This site sets a problem of mixed chemistry. Positive and negative side chains crowd together on the target's surface, beside a compact loop and a few greasy or aromatic patches. A binder has to pair each charge with its opposite and still fill the nonpolar surface. The target is a phage tail assembly protein from an unclassified Amycolatopsis.

Target sequence: MAAVAEHPVLRTEYPFALPRGYVDEQGKLHRDGLLRLATAKDELVAQAEPLVRQNPAYLSVYLIMQTVTRLGALPGVDRFVVEHLFASDLAFLQDLYRRVNQQGHTEAEVACPECGHQFLVDVAGAAPS

The binder is an antibody Fv, with a heavy chain (HC) and a light chain (LC), each numbered sequentially from its first residue.

Starting binder, heavy then light chain: VH: QVQLLESGAELARPGASVKLSCKASGYTFTRSDMQWVRQRPGQGLEWIGAIDPESGDTRYSQKFKGKATLTADTSSSTASMQLSSLASEDSAVYYCARVQQFKMYWGQGTSVTVSS VL: DIQMTQSPSSLSASLGGKVTITCKANQDIFNKLAWYQHKPGKGPRLLIYYASRLESGISSRFSGSGSGRDYSFSISNLEPEDAATYYCLQLQLLSGTFGGGTKLEIK

Computed backbone of the complex, before any changes:
């Protein structure tokens, strides 16, 4: 029986760290989390919500709350948690959602502003994989 | 500490209306939805509906559309449920419950008795 | 509306045994499901939330599992105080549905 090779690109969840973090009602900071891949069903369910149909801007909020499976020690990420993120953290998650679901990775090519050298960084803020 | 203080017991005649209140403390009222549940004697738990206290958006179980009306007053941190056209089958204990991150925190319940 | 079908409606089991209760939703609820214990004269007590997470202070004899539309709840090493009615509850934004309940009797 041949050994089965590990699937290094078979990933359904992606770790991240929020730039600023979510502060809960007890004042505790939550920064580290997991984002899962979205499915067509996630999109269909979110599109059917009355709040989303009345205000299309809520589609992103709904998809983020459905796909963020962990954020710090929170019991879960509901709509109220997403609505109370710092604006930069929300923008970060929107960008991460797009990258994960369109590209399958969280890396971006950047250039050193001093010398122009190009290298890869992980924009999710988690430790390099 | 989260606390939900529900209004006192109600005795009503058939066809009347009652308004139950639920005063919240220990958390930011507009950062959780408020839900309502009832239990008739000898029966299971029935979900009635929910309100988003900030927007006023509501959703009702089909059974309770037209029966229950949910409101919230953010200045007093109070959610309310009006039950209309009361009948004997509406005699039950009615609970408010705050839902945060898929956990439900319950009030003590309000008994409503409808008798002719 | 989301419908929750809970089975069985009643159950009798012996001390030290194990029981399993199931809930099936008519659509995916993305693990947004909780299990409650309800005894006469007391308010419901949260046991399991987010399908499988044990609430603080609750015995590890209680467990939950499942995903999608199919969810299970188990009690191992049954004790006399486990006699109660158990409910699943699905929760989404402004949407909730209880299962029909399962009355557990300990022989």
């Amino acid at each position: 029986m041949a050994a089965v090779a590990e699937h290094p690109v078979l990933r359904t969840e992606y770790p991240f760290a929020l730039p600023r973090g979510y502060v809960d009602e007890q004042g505790k900071l939550h920064r580290d989390g997991l984002l899962r891949l979205a499915t067509a069903k996630d999109e269909l369910v979110a599109q059917a919500e009355p709040l989303v149909r009345q205000n299309p801007a809520y589609l992103s909020v709904y998809l983020i709350m459905q796909t963020v499976t962990r954020l710090g020690a929170l019991p879960g990420v509901d709509r109220f948690v997403v609505e109370h993120l710092f604006a930069s953290d929300l923008a970060f998650l929107q960008d991460l959602y797009r990258r994960v679901n369109q590209q399958g990775h969280t890396e971006a090519e950047v250039a050193c502003p001093e010398c122009g050298h190009q290298f890869l960084v992980d924009v999710a803020g988690a430790a390099p994989s | 500490q989260v606390q939900l203080l529900e209004s006192g017991a109600e005795l009503a005649r058939p066809g009347a209306s009652v308004k139950l209140s639920c005063k919240a403390s220990g958390y930011t009222f507009t950062r959780s939805d408020m839900q309502w549940v009832r239990q008739r004697p000898g029966q299971g738990l029935e979900w009635i509906g929910a309100i988003d206290p900030e927007s006023g958006d509501t959703r009702y179980s089909q059974k309770f559309k037209g029966k229950a009306t949910l409101t919230a007053d953010t200045s007093s941190s109070t959610a309310s449920m009006q039950l209309s056209s009361l009948a004997s089958e509406d005699s039950a204990v009615y609970y408010c419950a705050r839902v945060q991150q898929f956990k439900m925190y319950w009030g003590q319940g309000t008994s409503v008795t409808v008798s002719s | 509306d989301i419908q929750m079908t809970q089975s069985p409606s009643s159950l009798s089991a012996s001390l030290g045994g194990k029981v399993t209760i199931t809930c099936k939703a008519n659509q995916d609820i993305f693990n947004k499901l909780a299990w409650y214990q309800h005894k006469p004269g007391k308010g419901p007590r949260l046991l399991i939330y987010y399908a499988s997470r044990l609430e603080s202070g609750i015995s590890s004899r209680f467990s939950g599992s499942g995903s999608g539309r199919d969810y299970s709840f188990s009690i191992s090493n049954l004790e006399p105080e486990d006699a109660a009615t158990y409910y699943c509850l699905q929760l989404q934004l402004l949407s909730g549905t209880f299962g029909g309940g399962t009355k557990l009797e300990i022989k």

The structures here are modelled, and "better" or "worse" reflects computed predictions about the interface, not measured affinity.

Residues marked HC or LC belong to the binder; the others belong to the target. In the starting model, HC Asp52 forms a salt bridge with Arg79, and HC Arg98 forms one with Glu25. HC Gln101, HC Phe102 and HC Lys103 cover the loop from Pro75 to Asp78. LC Phe30 rests on Val45, and LC Leu93 on Tyr62 and Arg79. This design is the first reference.

### HC Gln101 and LC Leu93

This variant carries two swaps: HC glutamine 101 to isoleucine in CDR-H3, and LC leucine 93 to isoleucine in CDR-L3. HC Gln101 lies against Pro75, Gly76 and Val81, and its backbone hydrogen-bonds to Asp78. LC Leu93 packs against Tyr62 and Arg79.

When both swaps are introduced, the complex with the target is predicted to be far weaker, so the reference stays. The model places neither new residue reliably, so no new contacts can be read. Isoleucine is shorter than glutamine and branched close to the backbone, which may suit the loop poorly, but the two swaps cannot be separated.

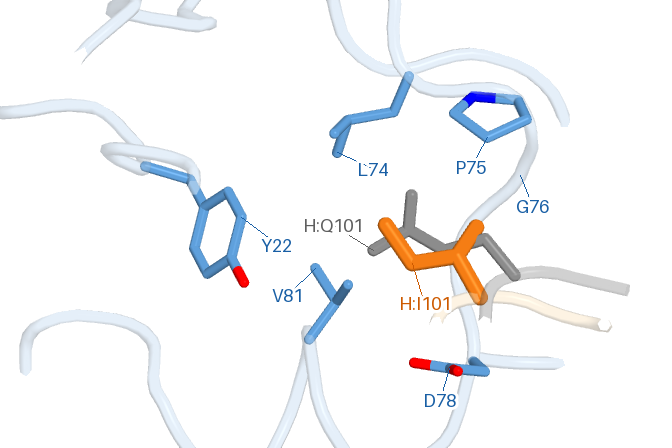
HC glutamine 101 to isoleucine, with the old side chain gray, the new one orange, and the target's Tyr22, Leu74, Pro75, Gly76, Asp78 and Val81 blue. Each close-up shows one of several predicted models, with close polar atoms joined by dashes; the text counts only contacts that most of the models share.

### HC Ser55 and LC Gln27

The swaps are HC serine 55 to leucine in CDR-H2 and LC glutamine 27 to aspartate in CDR-L1. Neither old residue has a steady contact with the target.

Together, they are expected to raise affinity for the target by a large margin, and this variant becomes the reference. LC Asp27 now forms a salt bridge with Lys41, while HC Leu55 only grazes Leu51, Tyr58, Arg79 and Glu83. Elsewhere, HC Asp57 pairs with Arg79. The new opposite-charge pairs probably help, though the share owed to each swap is unknown.

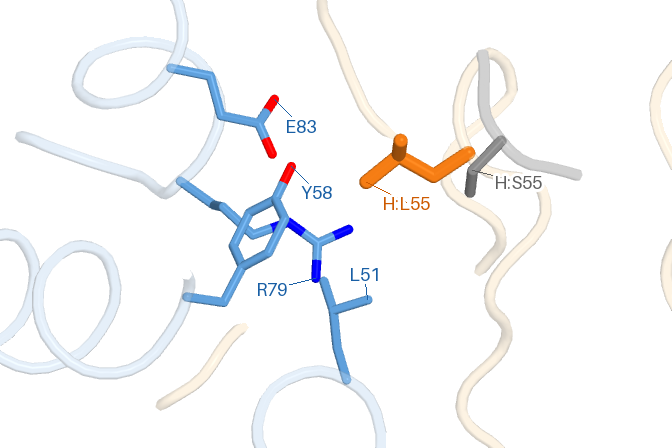
HC serine 55 to leucine, near the target's Leu51, Tyr58, Arg79 and Glu83.

### HC Thr28

The swap is HC threonine 28 to asparagine, in CDR-H1. The threonine hydrogen-bonds to the target's Glu25.

Against the target, this variant is predicted to be about as good a binder as the reference, which is kept. HC Asn28 makes only slight contact with Glu25. One small polar residue replaces another, so a small effect is plausible.

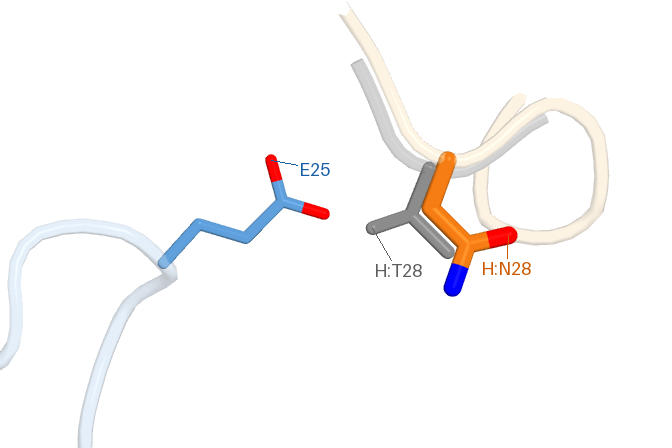
HC threonine 28 to asparagine, beside the target's Glu25.

### LC Phe30

The swap is LC phenylalanine 30 to tyrosine, in CDR-L1. In the current reference the phenylalanine packs against Arg36.

The model output for this swap is improved predicted binding to the target, and the variant becomes the reference. LC Tyr30 keeps the packing on Arg36, and nearby LC Asp28 gains a salt bridge with Lys41. Tyrosine retains the aromatic ring and adds a polar hydroxyl, which may sit more comfortably in such charged surroundings.

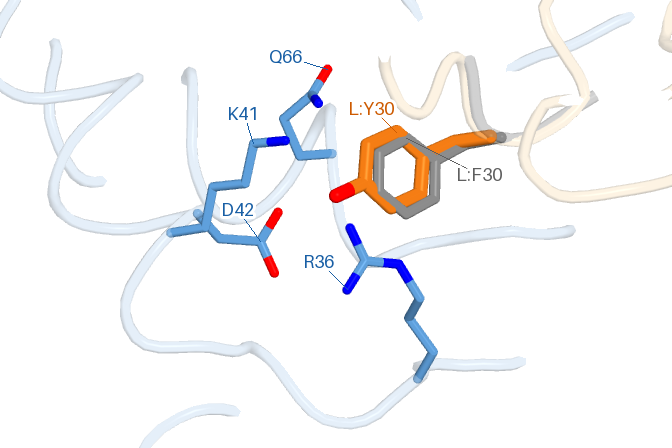
LC phenylalanine 30 to tyrosine, near the target's Arg36, Lys41, Asp42 and Gln66.

### HC Gln101 again

The swap is HC glutamine 101 to methionine, in CDR-H3. The glutamine still packs on Pro75, Gly76 and Val81, with its backbone bonded to Asp78.

The predicted effect on target engagement is comparable to the reference, which stays in place. HC Met101 keeps all of those contacts and adds Leu74. LC Leu94 gains packing on Phe80, while LC Tyr50 loses its hydrogen bond to the backbone of Thr69. Methionine is about as long and flexible as glutamine, which probably lets it fill the same space.

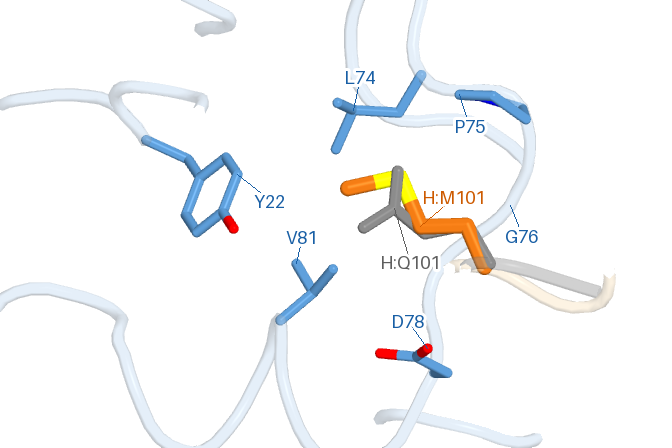
HC glutamine 101 to methionine, over the target's Tyr22, Leu74, Pro75, Gly76, Asp78 and Val81.

### LC Asp28 and LC Leu94

The swaps are LC aspartate 28 to asparagine in CDR-L1 and LC leucine 94 to phenylalanine in CDR-L3. LC Asp28 forms a salt bridge with Lys41; LC Leu94 has only light contact with Asp78 and Arg79.

Applied to this binder, the pair is predicted to be detrimental to binding the target, and the reference is unchanged. LC Phe94 packs on Tyr62, Arg79 and Phe80, but LC Asn28 has no steady contact, and LC Lys32 loses its hydrogen bond to Gln66. Asparagine carries no charge to offer Lys41, a likely part of the cost, though the swaps were not tested apart.

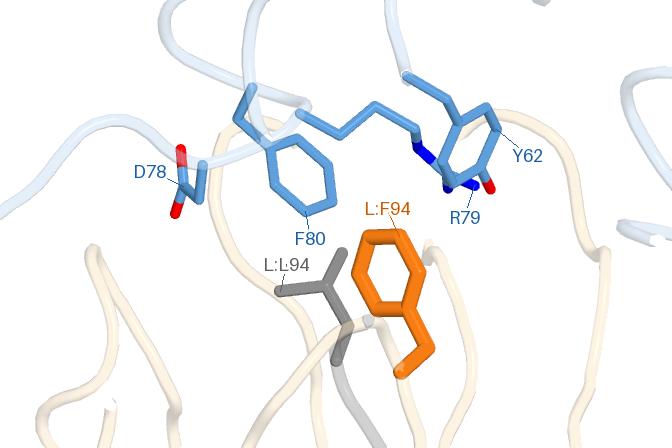
LC leucine 94 to phenylalanine, near the target's Tyr62, Asp78, Arg79 and Phe80.

### LC Asp27

The swap is LC aspartate 27 to arginine, in CDR-L1. The aspartate forms a salt bridge with Lys41.

When arginine is introduced, the complex with the target is predicted to be far weaker, so the reference stays. LC Arg27 has only a marginal contact with Lys41, and the salt bridge from neighbouring LC Asp28 disappears too. The likely reason is charge: a positive side chain now faces a positive lysine.

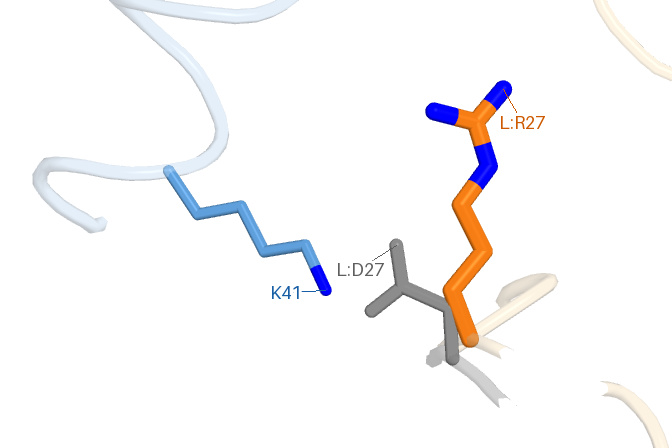
LC aspartate 27 to arginine, beside the target's Lys41.

### HC Thr28 again

The swap is HC threonine 28 to glycine, in CDR-H1. The threonine hydrogen-bonds to Glu25.

This swap is expected to leave affinity for the target about the same, and the reference is kept. HC Gly28 just brushes Glu25, but HC Arg31 gains a salt bridge with that same glutamate. This opposite-charge pair may make up for the lost hydrogen bond.

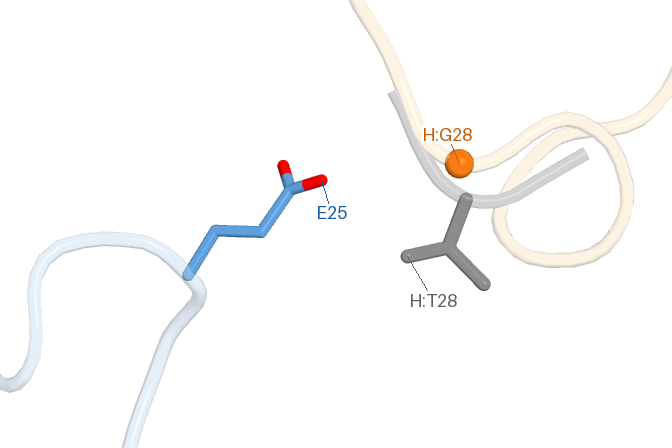
HC threonine 28 to glycine, beside the target's Glu25.

### HC Gln101 and LC Tyr30

The swaps are HC glutamine 101 to asparagine in CDR-H3 and LC tyrosine 30 to leucine in CDR-L1. HC Gln101 covers Pro75, Gly76 and Val81 and bonds to Asp78 through its backbone. LC Tyr30 packs on Arg36.

Against the target, the double variant is predicted to be a far worse binder than the reference, which stays. Neither new residue is placed with confidence, so its contacts are unknown. Asparagine is shorter than glutamine, and leucine lacks an aromatic ring; either change could contribute, and the result does not say which matters more.

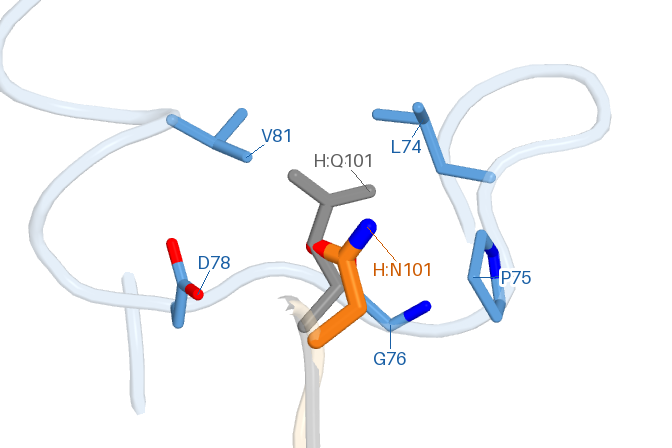
HC glutamine 101 to asparagine, near the target's Leu74, Pro75, Gly76, Asp78 and Val81.

### LC Tyr50

The swap is LC tyrosine 50 to valine, in CDR-L2. The tyrosine's side chain hydrogen-bonds to the backbone of Thr69.

The model output is essentially unaltered predicted binding to the target, and the reference remains. LC Val50 loses that hydrogen bond but packs on Pro75, and LC Arg53 now bonds to the backbone of Ala73. Nonpolar contact with the proline may offset the lost polar one.

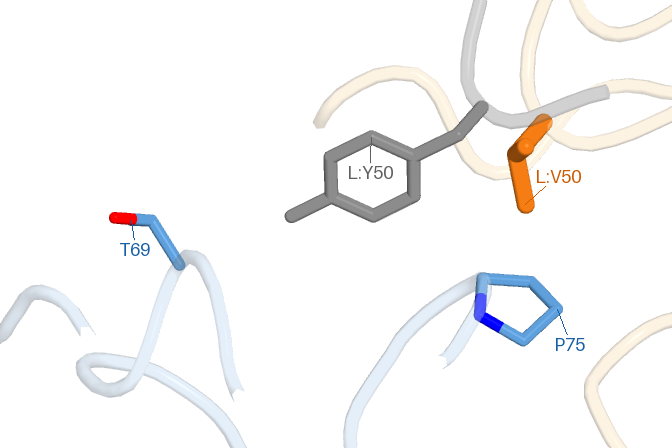
LC tyrosine 50 to valine, between the target's Thr69 and Pro75.

### HC Asp57 and HC Phe102

The swaps are HC aspartate 57 to asparagine in CDR-H2 and HC phenylalanine 102 to histidine in CDR-H3. HC Asp57 forms a salt bridge with Arg79; HC Phe102 packs on Gly76, Val77 and Asp78.

The predicted effect on target engagement is a large reduction relative to the reference, which is retained. HC Asn57 merely skims Leu51. HC His102 keeps Gly76 and hydrogen-bonds to the backbone of Val77. The salt bridges from HC Arg98 to Glu25 and from LC Asp28 to Lys41 are also gone. Lost charge pairing is a plausible cause, but the swaps' effects remain entangled.

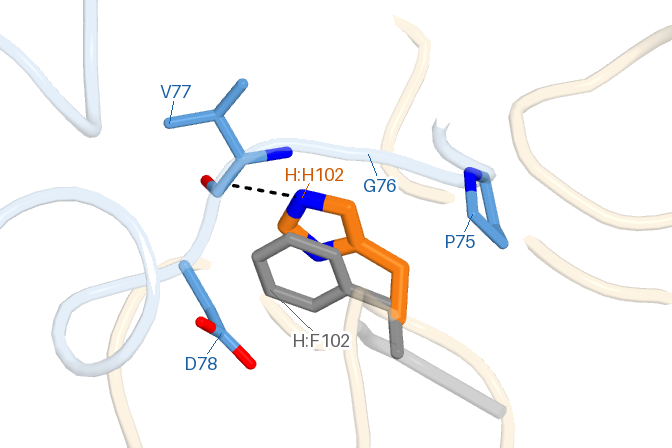
HC phenylalanine 102 to histidine, over the target's Pro75, Gly76, Val77 and Asp78.

### HC Val99

The swap is HC valine 99 to aspartate, in CDR-H3. The valine has no steady contact with the target.

Applied to this binder, the swap is predicted to be beneficial for binding the target, and the variant becomes the reference. HC Asp99 makes no steady contact either. Elsewhere, HC Arg31 shifts its packing from His84 to Phe80, and HC Glu54 hydrogen-bonds to His84, while HC Asp33 and HC Asp52 lose their packing on Phe80. These mixed changes do not clearly explain the gain.

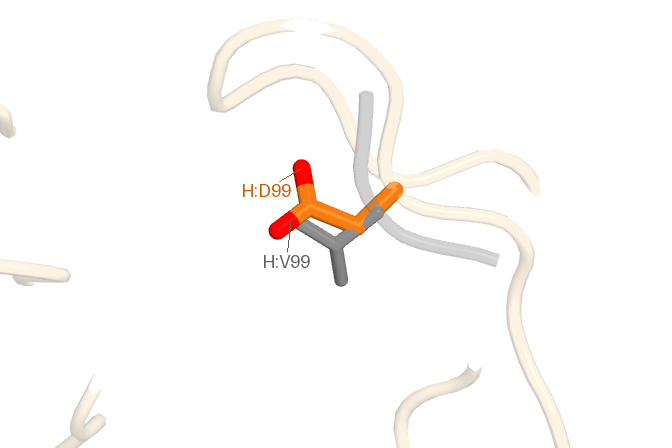
HC valine 99 to aspartate, with no target residue close enough to be drawn.

### HC Phe102 and LC Asp27

The swaps are HC phenylalanine 102 to glycine in CDR-H3 and LC aspartate 27 to lysine in CDR-L1. HC Phe102 packs on Gly76, Val77 and Asp78; LC Asp27 forms a salt bridge with Lys41.

When both are introduced, the complex with the target is predicted to be weaker, and the reference holds. HC Gly102 has no steady contact, and LC Lys27 sits near Lys41 with the same charge. Lost packing and charge repulsion could both contribute, in unknown proportion.

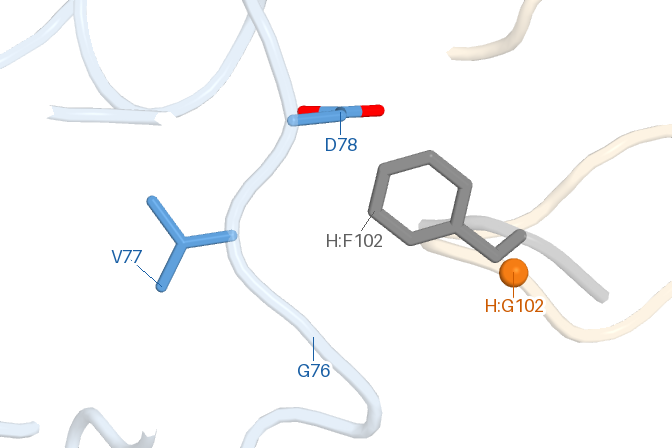
HC phenylalanine 102 to glycine, near the target's Gly76, Val77 and Asp78.

### HC Asp57

The swap is HC aspartate 57 to tryptophan, in CDR-H2. The aspartate packs on Arg79 and forms a salt bridge with it.

The swap is expected to lower affinity for the target, so the reference stays. HC Trp57 packs on Leu51 and Arg79, and HC Asp33 picks up a salt bridge with Arg79. Even so, tryptophan has no negative charge to pair with the arginine, which probably outweighs its larger surface.

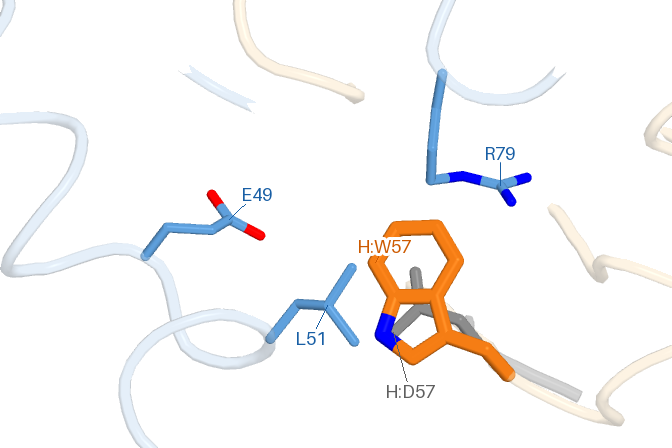
HC aspartate 57 to tryptophan, near the target's Glu49, Leu51 and Arg79.

### HC Thr30

The swap is HC threonine 30 to phenylalanine, in CDR-H1. The threonine has only faint contact with Phe80.

Against the target, this variant is predicted to be about as good a binder as the reference, which is unchanged. HC Phe30 packs on Phe80, yet this added aromatic contact brings no clear predicted gain.

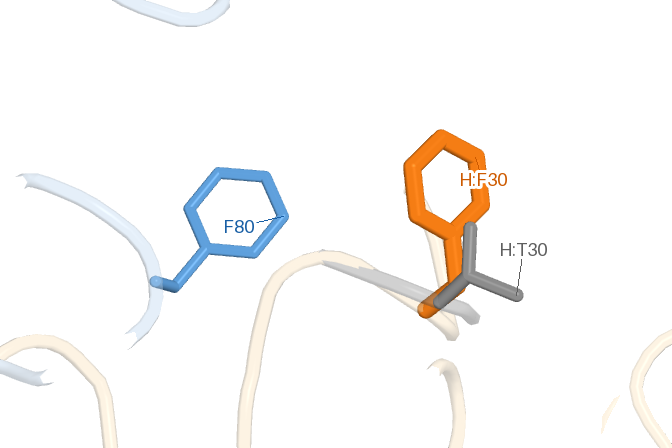
HC threonine 30 to phenylalanine, beside the target's Phe80.

### The best design

The overall best is the variant that introduced HC Asp99. It also carries HC Leu55, LC Asp27 and LC Tyr30, and is predicted to bind far better than the starting design.

Final binder, heavy then light chain: VH: QVQLLESGAELARPGASVKLSCKASGYTFTRSDMQWVRQRPGQGLEWIGAIDPELGDTRYSQKFKGKATLTADTSSSTASMQLSSLASEDSAVYYCARDQQFKMYWGQGTSVTVSS VL: DIQMTQSPSSLSASLGGKVTITCKANDDIYNKLAWYQHKPGKGPRLLIYYASRLESGISSRFSGSGSGRDYSFSISNLEPEDAATYYCLQLQLLSGTFGGGTKLEIK

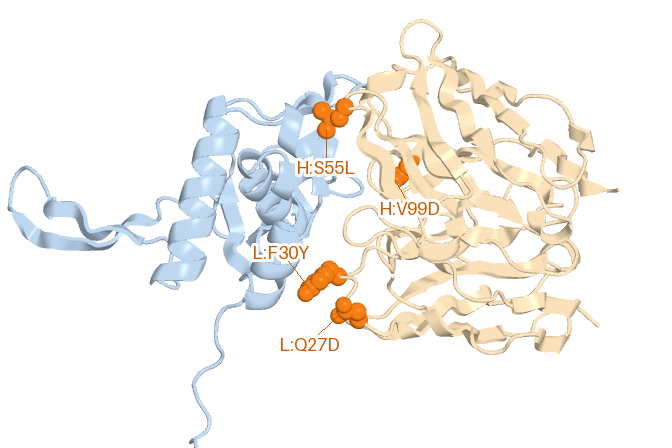
The whole final complex, with the target pale blue, the binder pale orange, and the side chains that differ from the start shown as orange spheres.

### What this target wants from a binder

The predictions favor negative side chains opposite the target's Lys41 and Arg79. At LC 27, aspartate suits Lys41; arginine alone is far worse, and lysine appears in a weaker double variant. At HC 57, aspartate suits Arg79; tryptophan alone is worse, and asparagine appears in a far weaker pair. LC Asp28 may also help with Lys41, but its only test came alongside another swap.

Over the loop from Pro75 to Asp78, HC 101 appears to want a long, flexible side chain. Glutamine and methionine fare alike, while the shorter isoleucine and asparagine appear only in far weaker double variants. An aromatic residue at HC 102 looks worth keeping, though both replacements were tested with other swaps. At LC 30, tyrosine is favored over phenylalanine, and leucine is doubtful.

HC 28, HC 30 and LC 50 tolerate the changes tried, so they offer freedom more than gain. HC Asp99 is favored for reasons the contacts leave open, and the value of HC Leu55 on its own is untested. Above all, the predictions advise against placing positive charge beside Lys41, or giving up a charge pair with Arg79 for extra bulk.